A nanobody against an actinomycete acyl carrier protein

The target is an acyl carrier protein from Actinomycetes: MSENPVVRDVDTVNESEVFDGIVSMLAEMLAEFDVDPSEIGRDTEFHDDLEMESIDLVALSGLLRERWGDQVNFAQFIAGMELEQIMHVTVGQLVRFVVDSVNNPSPGGEDQP

The starting nanobody, numbered sequentially along its chain, is: QVQLVESGGGLVQAGGSLRLSCAASGSVSNLIFSGWYRQAPGKQRELVATIYDDGGTDYADSVKGRFTISRDNAKNTVYLQMNSLKPEDTAVYYCRHLLVADGSFGDYWGQGTQVTVSS

The two are predicted to dock like this:
């Protein structure tokens, strides 16, 4: 029984569920470093706060694609950034990128900033 | 250490074509992406085209359908085929490789090649 047939059944995600998924990936990837997942927030920086190396970010990018599909391309996310910006990427920025990629997969979908 | 050598720029009439090349010296193992960027006088540098390690590509809206990025792994070279050129495509074009070396990002840029489109 559906009371709201106008609801699109397109697979979408919200920031909270993407955030939780990314934190779970980080906890698994960083298990040997005793990272406390409850300390990870949206302002957490992958390099400075989690001490992730570039190879770890590449591994994370693979997990993102496995979980949320090929439209989630971390390399595309950072191609618009200078190196200094990449070195300061936060978990929150990545969450927003994943949400936008999943919810707006068409490049012609026009301007849902 | 990777060094990038760009070629193929020059003066071309509107409607014409150019092919830019970016040859990389040394190994580009663990490549994340290669890209072409451009900067016109007085404007910010903008991403034009990207090719990823898996061969996927993306383009700026302003060049879709006219420009094609490609890679020849055997020659260690990335290309930008530019067709139907317009005066607004006039800029210095830069190639970029982002890769992982020794656990860290290696971010390499070419010195730029001028493209000038006139009628």

All structures and effects on binding described here are computed predictions, not laboratory measurements.

The first mutant, Phe33Asn in the binder's CDR1, gives a large predicted loss against the starting design, which remains the reference. Phe33 rests against target Ile78 and Ala79, whereas the asparagine mutant cannot be placed reliably on the target. A small polar amide is probably a poor substitute for a ring on this nonpolar stretch of helix.

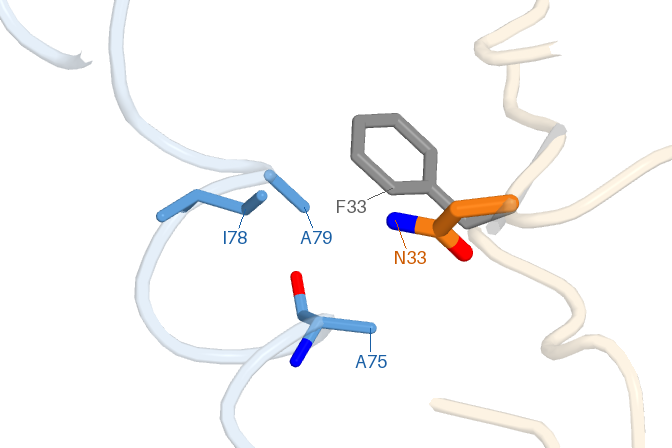
Phe33Asn is laid onto the reference pose, with the old side chain gray, the new one orange, and target Ala75, Ile78 and Ala79 blue. Here and below, any dashes link polar atoms that lie close in one sampled model; the text follows the consensus of the predictions, so the two can differ.

With Asp58Trp in CDR2, computed binding goes down sharply. The aspartate only grazes target Gln76, and the tryptophan finds no lasting partner, although binder Leu98 gains contact with target Ile86. These small changes do not explain so large a loss.

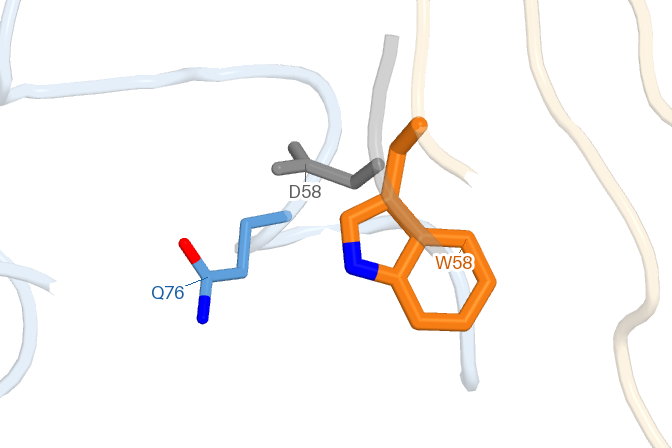
Asp58Trp is shown with target Gln76.

Val100Ile in CDR3 improves the modelled interface. Valine lies against target Ser54 and Ile55; isoleucine keeps these contacts and also reaches target Val58, while binder Phe105 gains contact with target Ile78. The extra carbon seems to extend the hydrophobic fit while preserving the branched shape. This mutant becomes the reference.

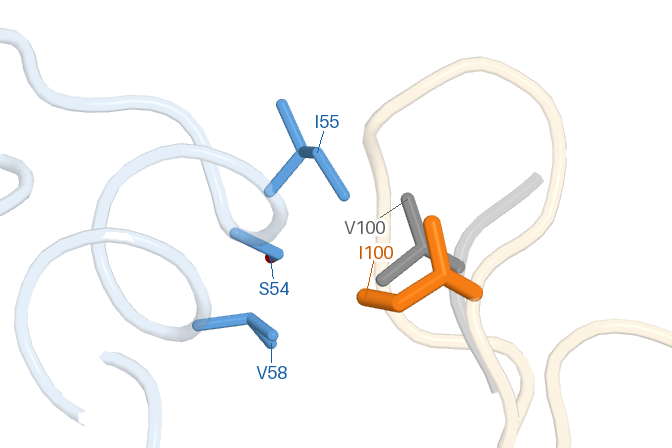
Val100Ile is shown with target Ser54, Ile55 and Val58.

Ile32Tyr, Thr50Asp and Gly103Lys together are predicted to be very harmful. In the reference, Ile32 meets target Ala75, Thr50 brushes target Ala79, and Gly103 forms backbone hydrogen bonds with target Ser54 and Ile55. The mutant has no dependable pose. Added bulk or charge beside the target's alanines could be responsible, but the three effects cannot be separated.

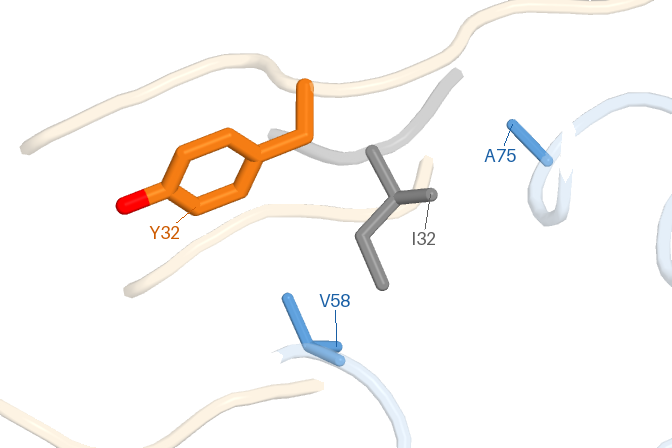
Ile32Tyr is laid onto the reference pose beside target Val58 and Ala75.

Combining Phe33Gln, Leu98Asp and Ser104Phe makes predicted affinity much lower. Binder Phe33 and Leu98 both cover target Ile78 in the reference, while Ser104 only skims target Glu53 and Ser54. The mutant's placement is uncertain. Surrounding an isoleucine with an amide and a carboxylate is a plausible cause, since such groups are costly to remove from water.

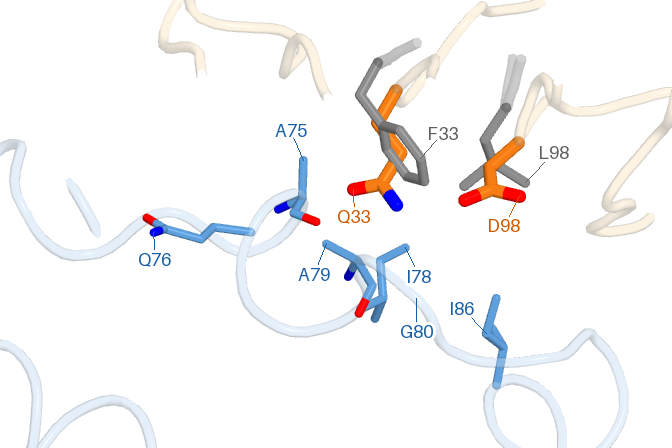
Phe33Gln and Leu98Asp appear with target residues including Ile78, Ala79 and Ile86.

Gly103Ser in CDR3 brings a predicted gain. Serine retains the backbone hydrogen bonds to target Ser54 and Ile55, and its side chain adds a hydrogen bond to target Glu53, along with packing against Glu53 and Ile55. The position evidently has room for a side chain, and a hydrogen-bond donor suits the neighbouring carboxylate. The reference now carries Val100Ile and Gly103Ser.

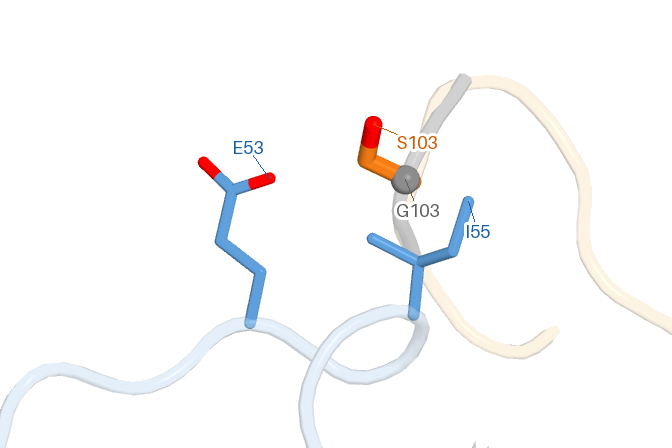
Gly103Ser is shown with target Glu53 and Ile55.

With Arg96Ser, the modelled interface deteriorates severely. Arg96, at the base of CDR3, hydrogen-bonds to the backbone of target Ala79 and Met81, and without it no convincing complex emerges. Serine is presumably too short to reach the carbonyl oxygens that a guanidinium group can engage.

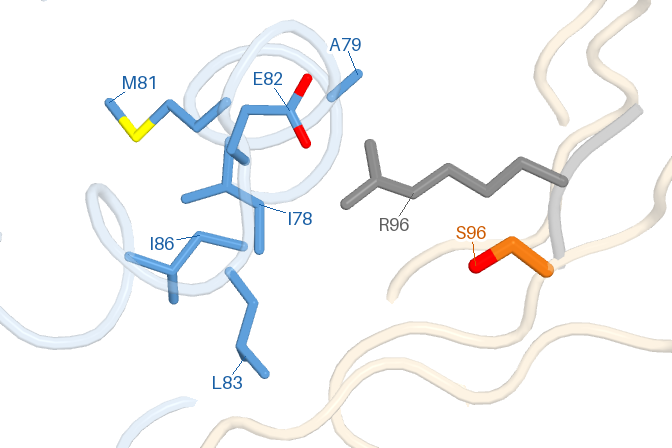
Arg96Ser appears with target residues including Ala79, Met81 and Glu82.

Phe33Trp produces a large predicted loss. The fit of phenylalanine against target Ile78 and Ala79 gives way to an uncertain binding mode. Tryptophan is also aromatic and largely nonpolar, so the size and shape of the ring appear to matter as well as its hydrophobicity.

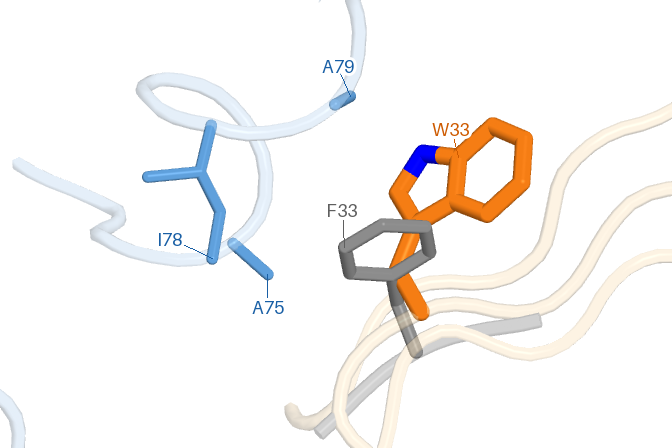
Phe33Trp is shown with target Ala75, Ile78 and Ala79.

Tyr52Gln in CDR2 sends computed binding far down. Tyrosine spreads over target Asn73, Ala75 and Gln76; glutamine hydrogen-bonds to Asn73 and still meets Ala75, but no longer covers Gln76. Binder Phe33 and Tyr37 gain some packing, yet Ser103 loses its backbone bond to target Ile55 and Phe105 leaves target Ile78. The new hydrogen bond apparently cannot make up for a broad aromatic face.

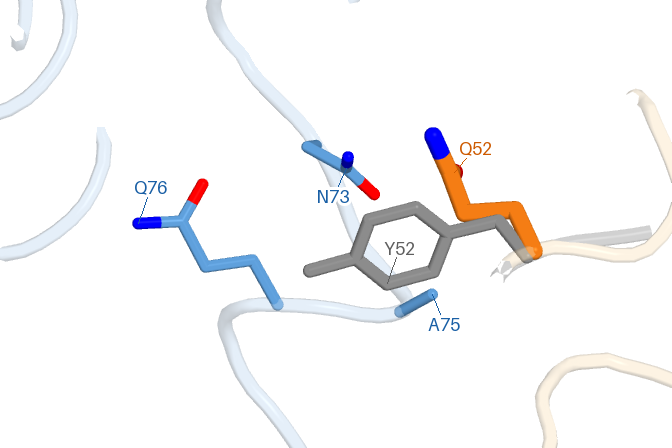
Tyr52Gln is shown with target Asn73, Ala75 and Gln76.

For the triple mutant Phe33Val, Thr57Ile and Ser104Val, predicted affinity is far lower. Val33 touches target Ala75 and Ala79 but misses Ile78, while positions 57 and 104 make little or no contact before or after. The binder shifts, picking up contacts with target Asn73 and Val58 but giving up those of its framework: the Tyr37 hydrogen bond and Leu47 packing at target Ala79, and the Arg45 salt bridge to target Glu82. The smaller residue at 33 is a likely contributor, though it is not tested alone.

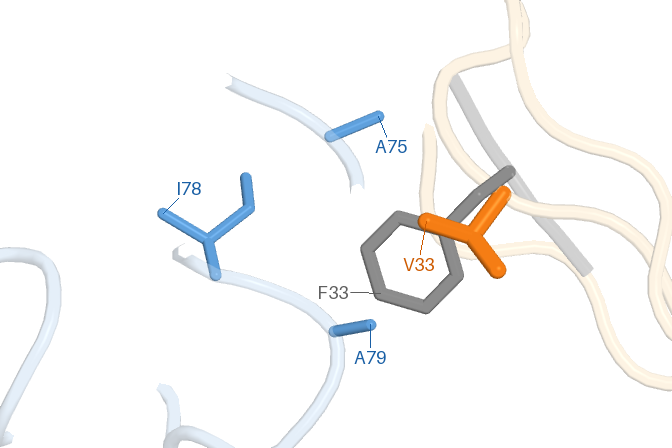
Phe33Val is shown with target Ala75, Ile78 and Ala79.

Ser104Arg is predicted to be harmless, with no real gain. Serine only skims target Ser54, and arginine does little more at target Glu53 and Ser54, forming no salt bridge. Binder Phe105 loses contact with target Met87. Merely placing a positive charge near an acid seems insufficient, and the reference keeps Ser104.

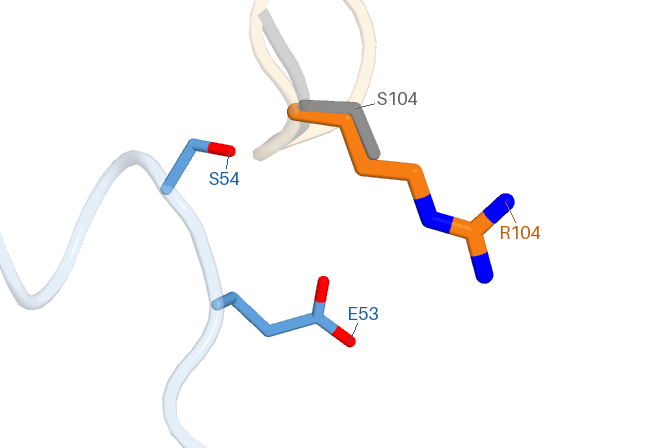
Ser104Arg is shown with target Glu53 and Ser54.

Phe105Tyr leaves computed binding about level. Phenylalanine sits among target Ser54, Leu57, Ile78, Leu83, Ile86 and Met87. Tyrosine gives up Leu57 and Ile78 but contacts target His47 and hydrogen-bonds to it. The loop's backbone bonds also rearrange, with binder Ala101 and Ser104 now holding target Ser54 while those from positions 103 and 105 disappear. Gains and losses appear to cancel, and Phe105 stays.

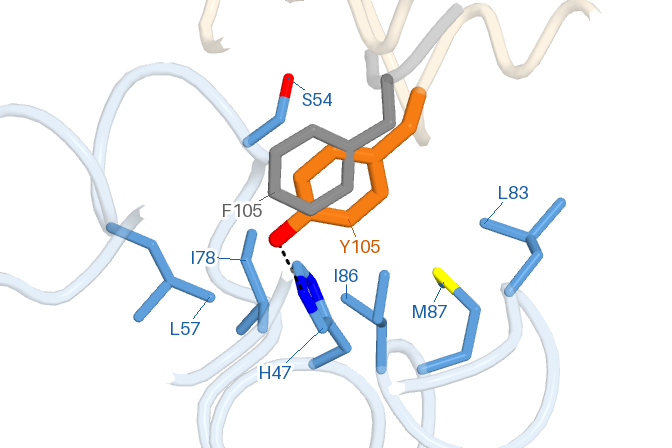
Phe105Tyr appears with target residues including His47, Ser54, Leu83 and Ile86.

Asp107Trp causes a steep predicted loss. The aspartate lies against target Leu83, and the mutant has no well-defined position on the target. A leucine neighbour might seem to invite a hydrophobic partner, but the indole may simply be too large for the space.

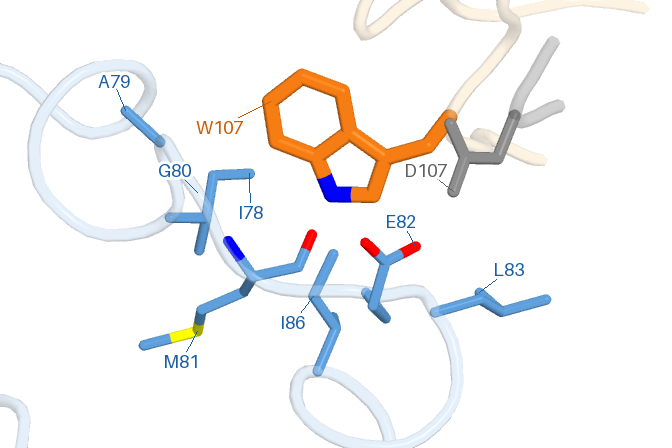
Asp107Trp appears with target residues including Met81, Glu82 and Leu83.

With Asp58Asn, predicted affinity is lower. Both side chains make only glancing contact with target Gln76, so the contacts offer no explanation. Since asparagine and tryptophan each remove a negative charge and each fare worse, the charge itself may be useful.

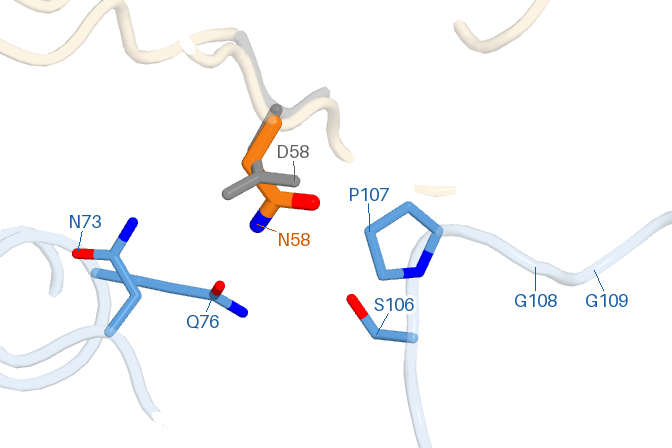
Asp58Asn appears with target residues including Asn73 and Gln76.

When Ala101Arg, Ser103Arg and Gly106Ala are made together in CDR3, computed binding goes up. Arg103 preserves the backbone bonds to target Ser54 and Ile55 and the packing against Glu53 and Ile55, and replaces serine's side-chain hydrogen bond with salt bridges to target Glu53 and Asp56. Positions 101 and 106 have no persistent partner before or after, and binder Phe105 loses touch with target Leu57 and Met87. Charge pairing at 103 is the most visible explanation, but no mutant isolates it. All three mutations enter the reference.

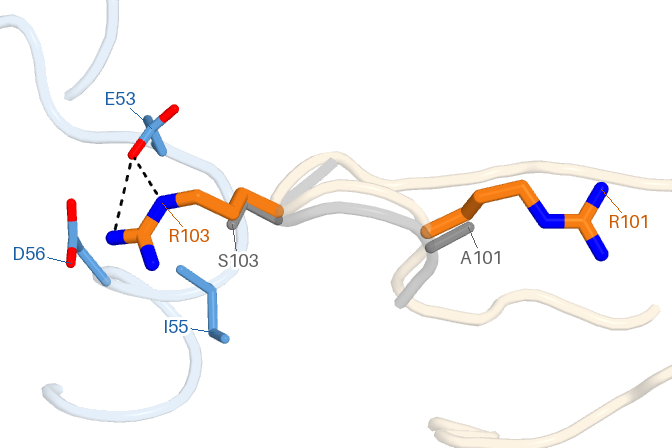
Ser103Arg and Ala101Arg are shown with target Glu53, Ile55 and Asp56.

The combination of Tyr52Gln, Thr57Asp and Phe105Asp makes the modelled interface deteriorate greatly. Phe105 holds target Ser54, Ile78 and Ile86, whereas Asp105 makes no stable contact, and position 57 loses its faint touch on target Glu110. In a shifted pose, Gln52 keeps target Ala75 and bonds to target Arg65. Binder Ile32, Asp58 and Ile100 lose their respective contacts with target Ala75, Gln76 and Val58. Tyr52Gln is already very harmful alone in the earlier prediction, and a carboxylate facing isoleucines probably adds to the damage.

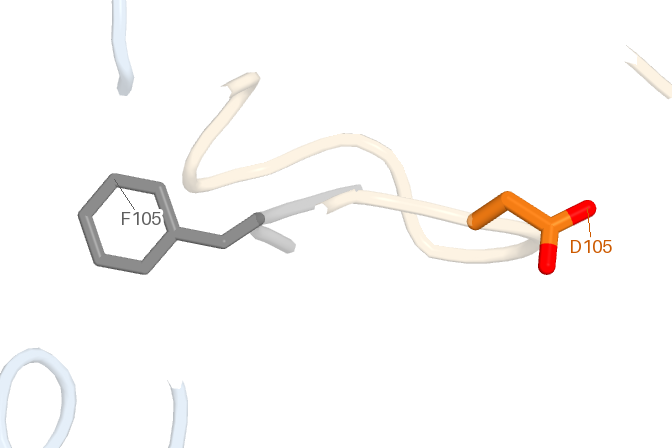
Phe105Asp is shown with the old binder laid onto the new pose and no target residue close enough to draw.

Phe33Ala is predicted to be strongly harmful. The methyl group hardly reaches target Ala79 and leaves Ile78 altogether. Binder Ile32, Leu98 and Phe105 acquire nonpolar contacts, but Leu47 parts from target Ala79 and Arg103 loses its salt bridge to target Asp56. The neighbours seem unable to compensate for the missing ring.

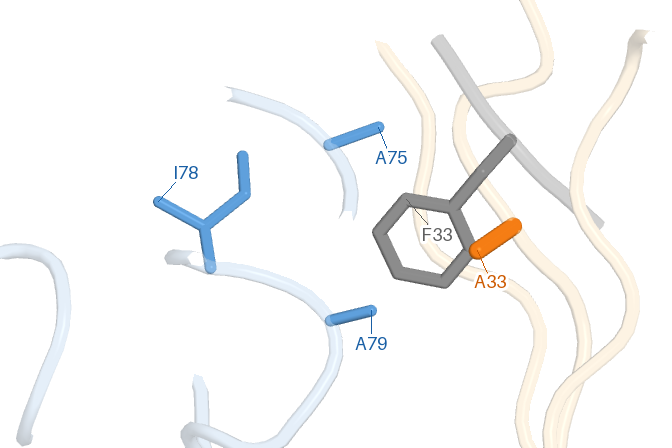
Phe33Ala is shown with target Ala75, Ile78 and Ala79.

Phe33Tyr, Gly56Asp and Leu98Tyr jointly give a large predicted loss. In the reference, Phe33 and Leu98 share target Ile78 and Gly56 lightly touches target Glu110; the mutant yields no trustworthy pose. Crowding by the tyrosines and repulsion between the acids are both possible, and neither can be singled out.

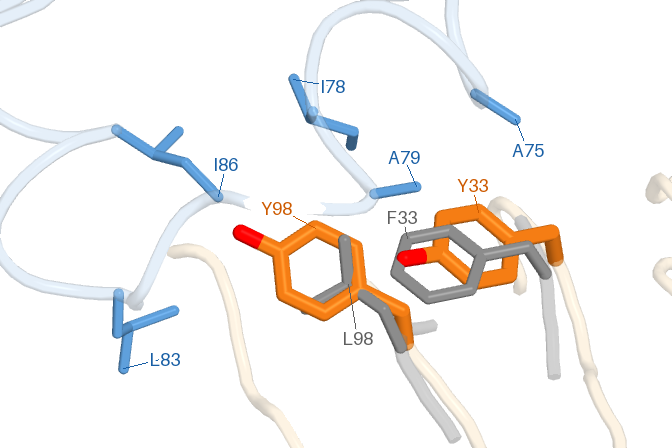
Phe33Tyr and Leu98Tyr appear with target residues including Ile78, Ala79 and Ile86.

With Phe33His, computed binding drops steeply. Histidine lies against target Ala75 and Ala79 but loses Ile78, even as binder Leu98 and Phe105 gain contacts with target Ile86 and Phe74, respectively. A smaller, more polar ring apparently cannot reproduce the fit of phenylalanine, and the reference is unchanged.

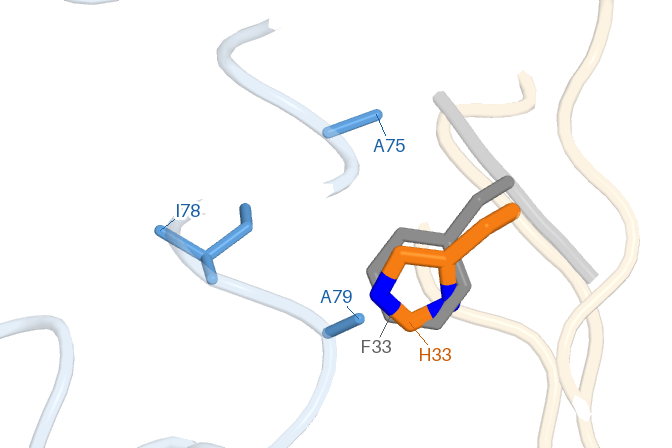
Phe33His is shown with target Ala75, Ile78 and Ala79.

The best design carries Val100Ile, Ala101Arg, Gly103Arg and Gly106Ala relative to the start. Its interface is modelled with confidence, and its predicted affinity is far higher than that of the starting nanobody. Its sequence is: QVQLVESGGGLVQAGGSLRLSCAASGSVSNLIFSGWYRQAPGKQRELVATIYDDGGTDYADSVKGRFTISRDNAKNTVYLQMNSLKPEDTAVYYCRHLLIRDRSFADYWGQGTQVTVSS

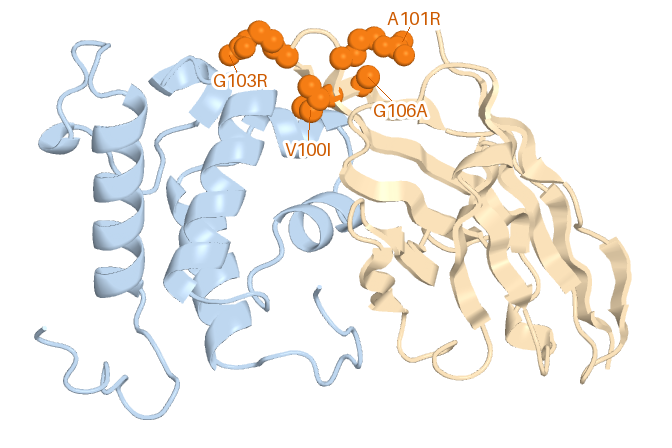
The final complex is shown with the target pale blue, the binder pale orange and the side chains that differ from the start as orange spheres.

The predictions favor a binder that covers the target's nonpolar surface around Ala75, Ile78 and Ala79 with closely fitted side chains. On the binder, this means phenylalanine at 33, where every replacement tried, alone or in combination, fares much worse, supported by Ile32, Tyr52 and Leu98. Position 105 accepts phenylalanine or tyrosine against target Ile86. Around this core, the models favor the long donor Arg96 for the target's backbone and aspartate at 58 and 107, and they retain the framework contacts of Tyr37, Arg45 and Leu47.

The predicted gains come from CDR3, where it meets the target from Glu53 to Val58. Isoleucine at binder position 100 extends the nonpolar contact, and a donor or positive side chain at 103 complements the target's acids while preserving the backbone hydrogen bonds. The predictions argue against polar or charged groups facing target Ile78, against tryptophan at binder positions 33, 58 and 107, and against trading the aromatic face of Tyr52 for a hydrogen bond.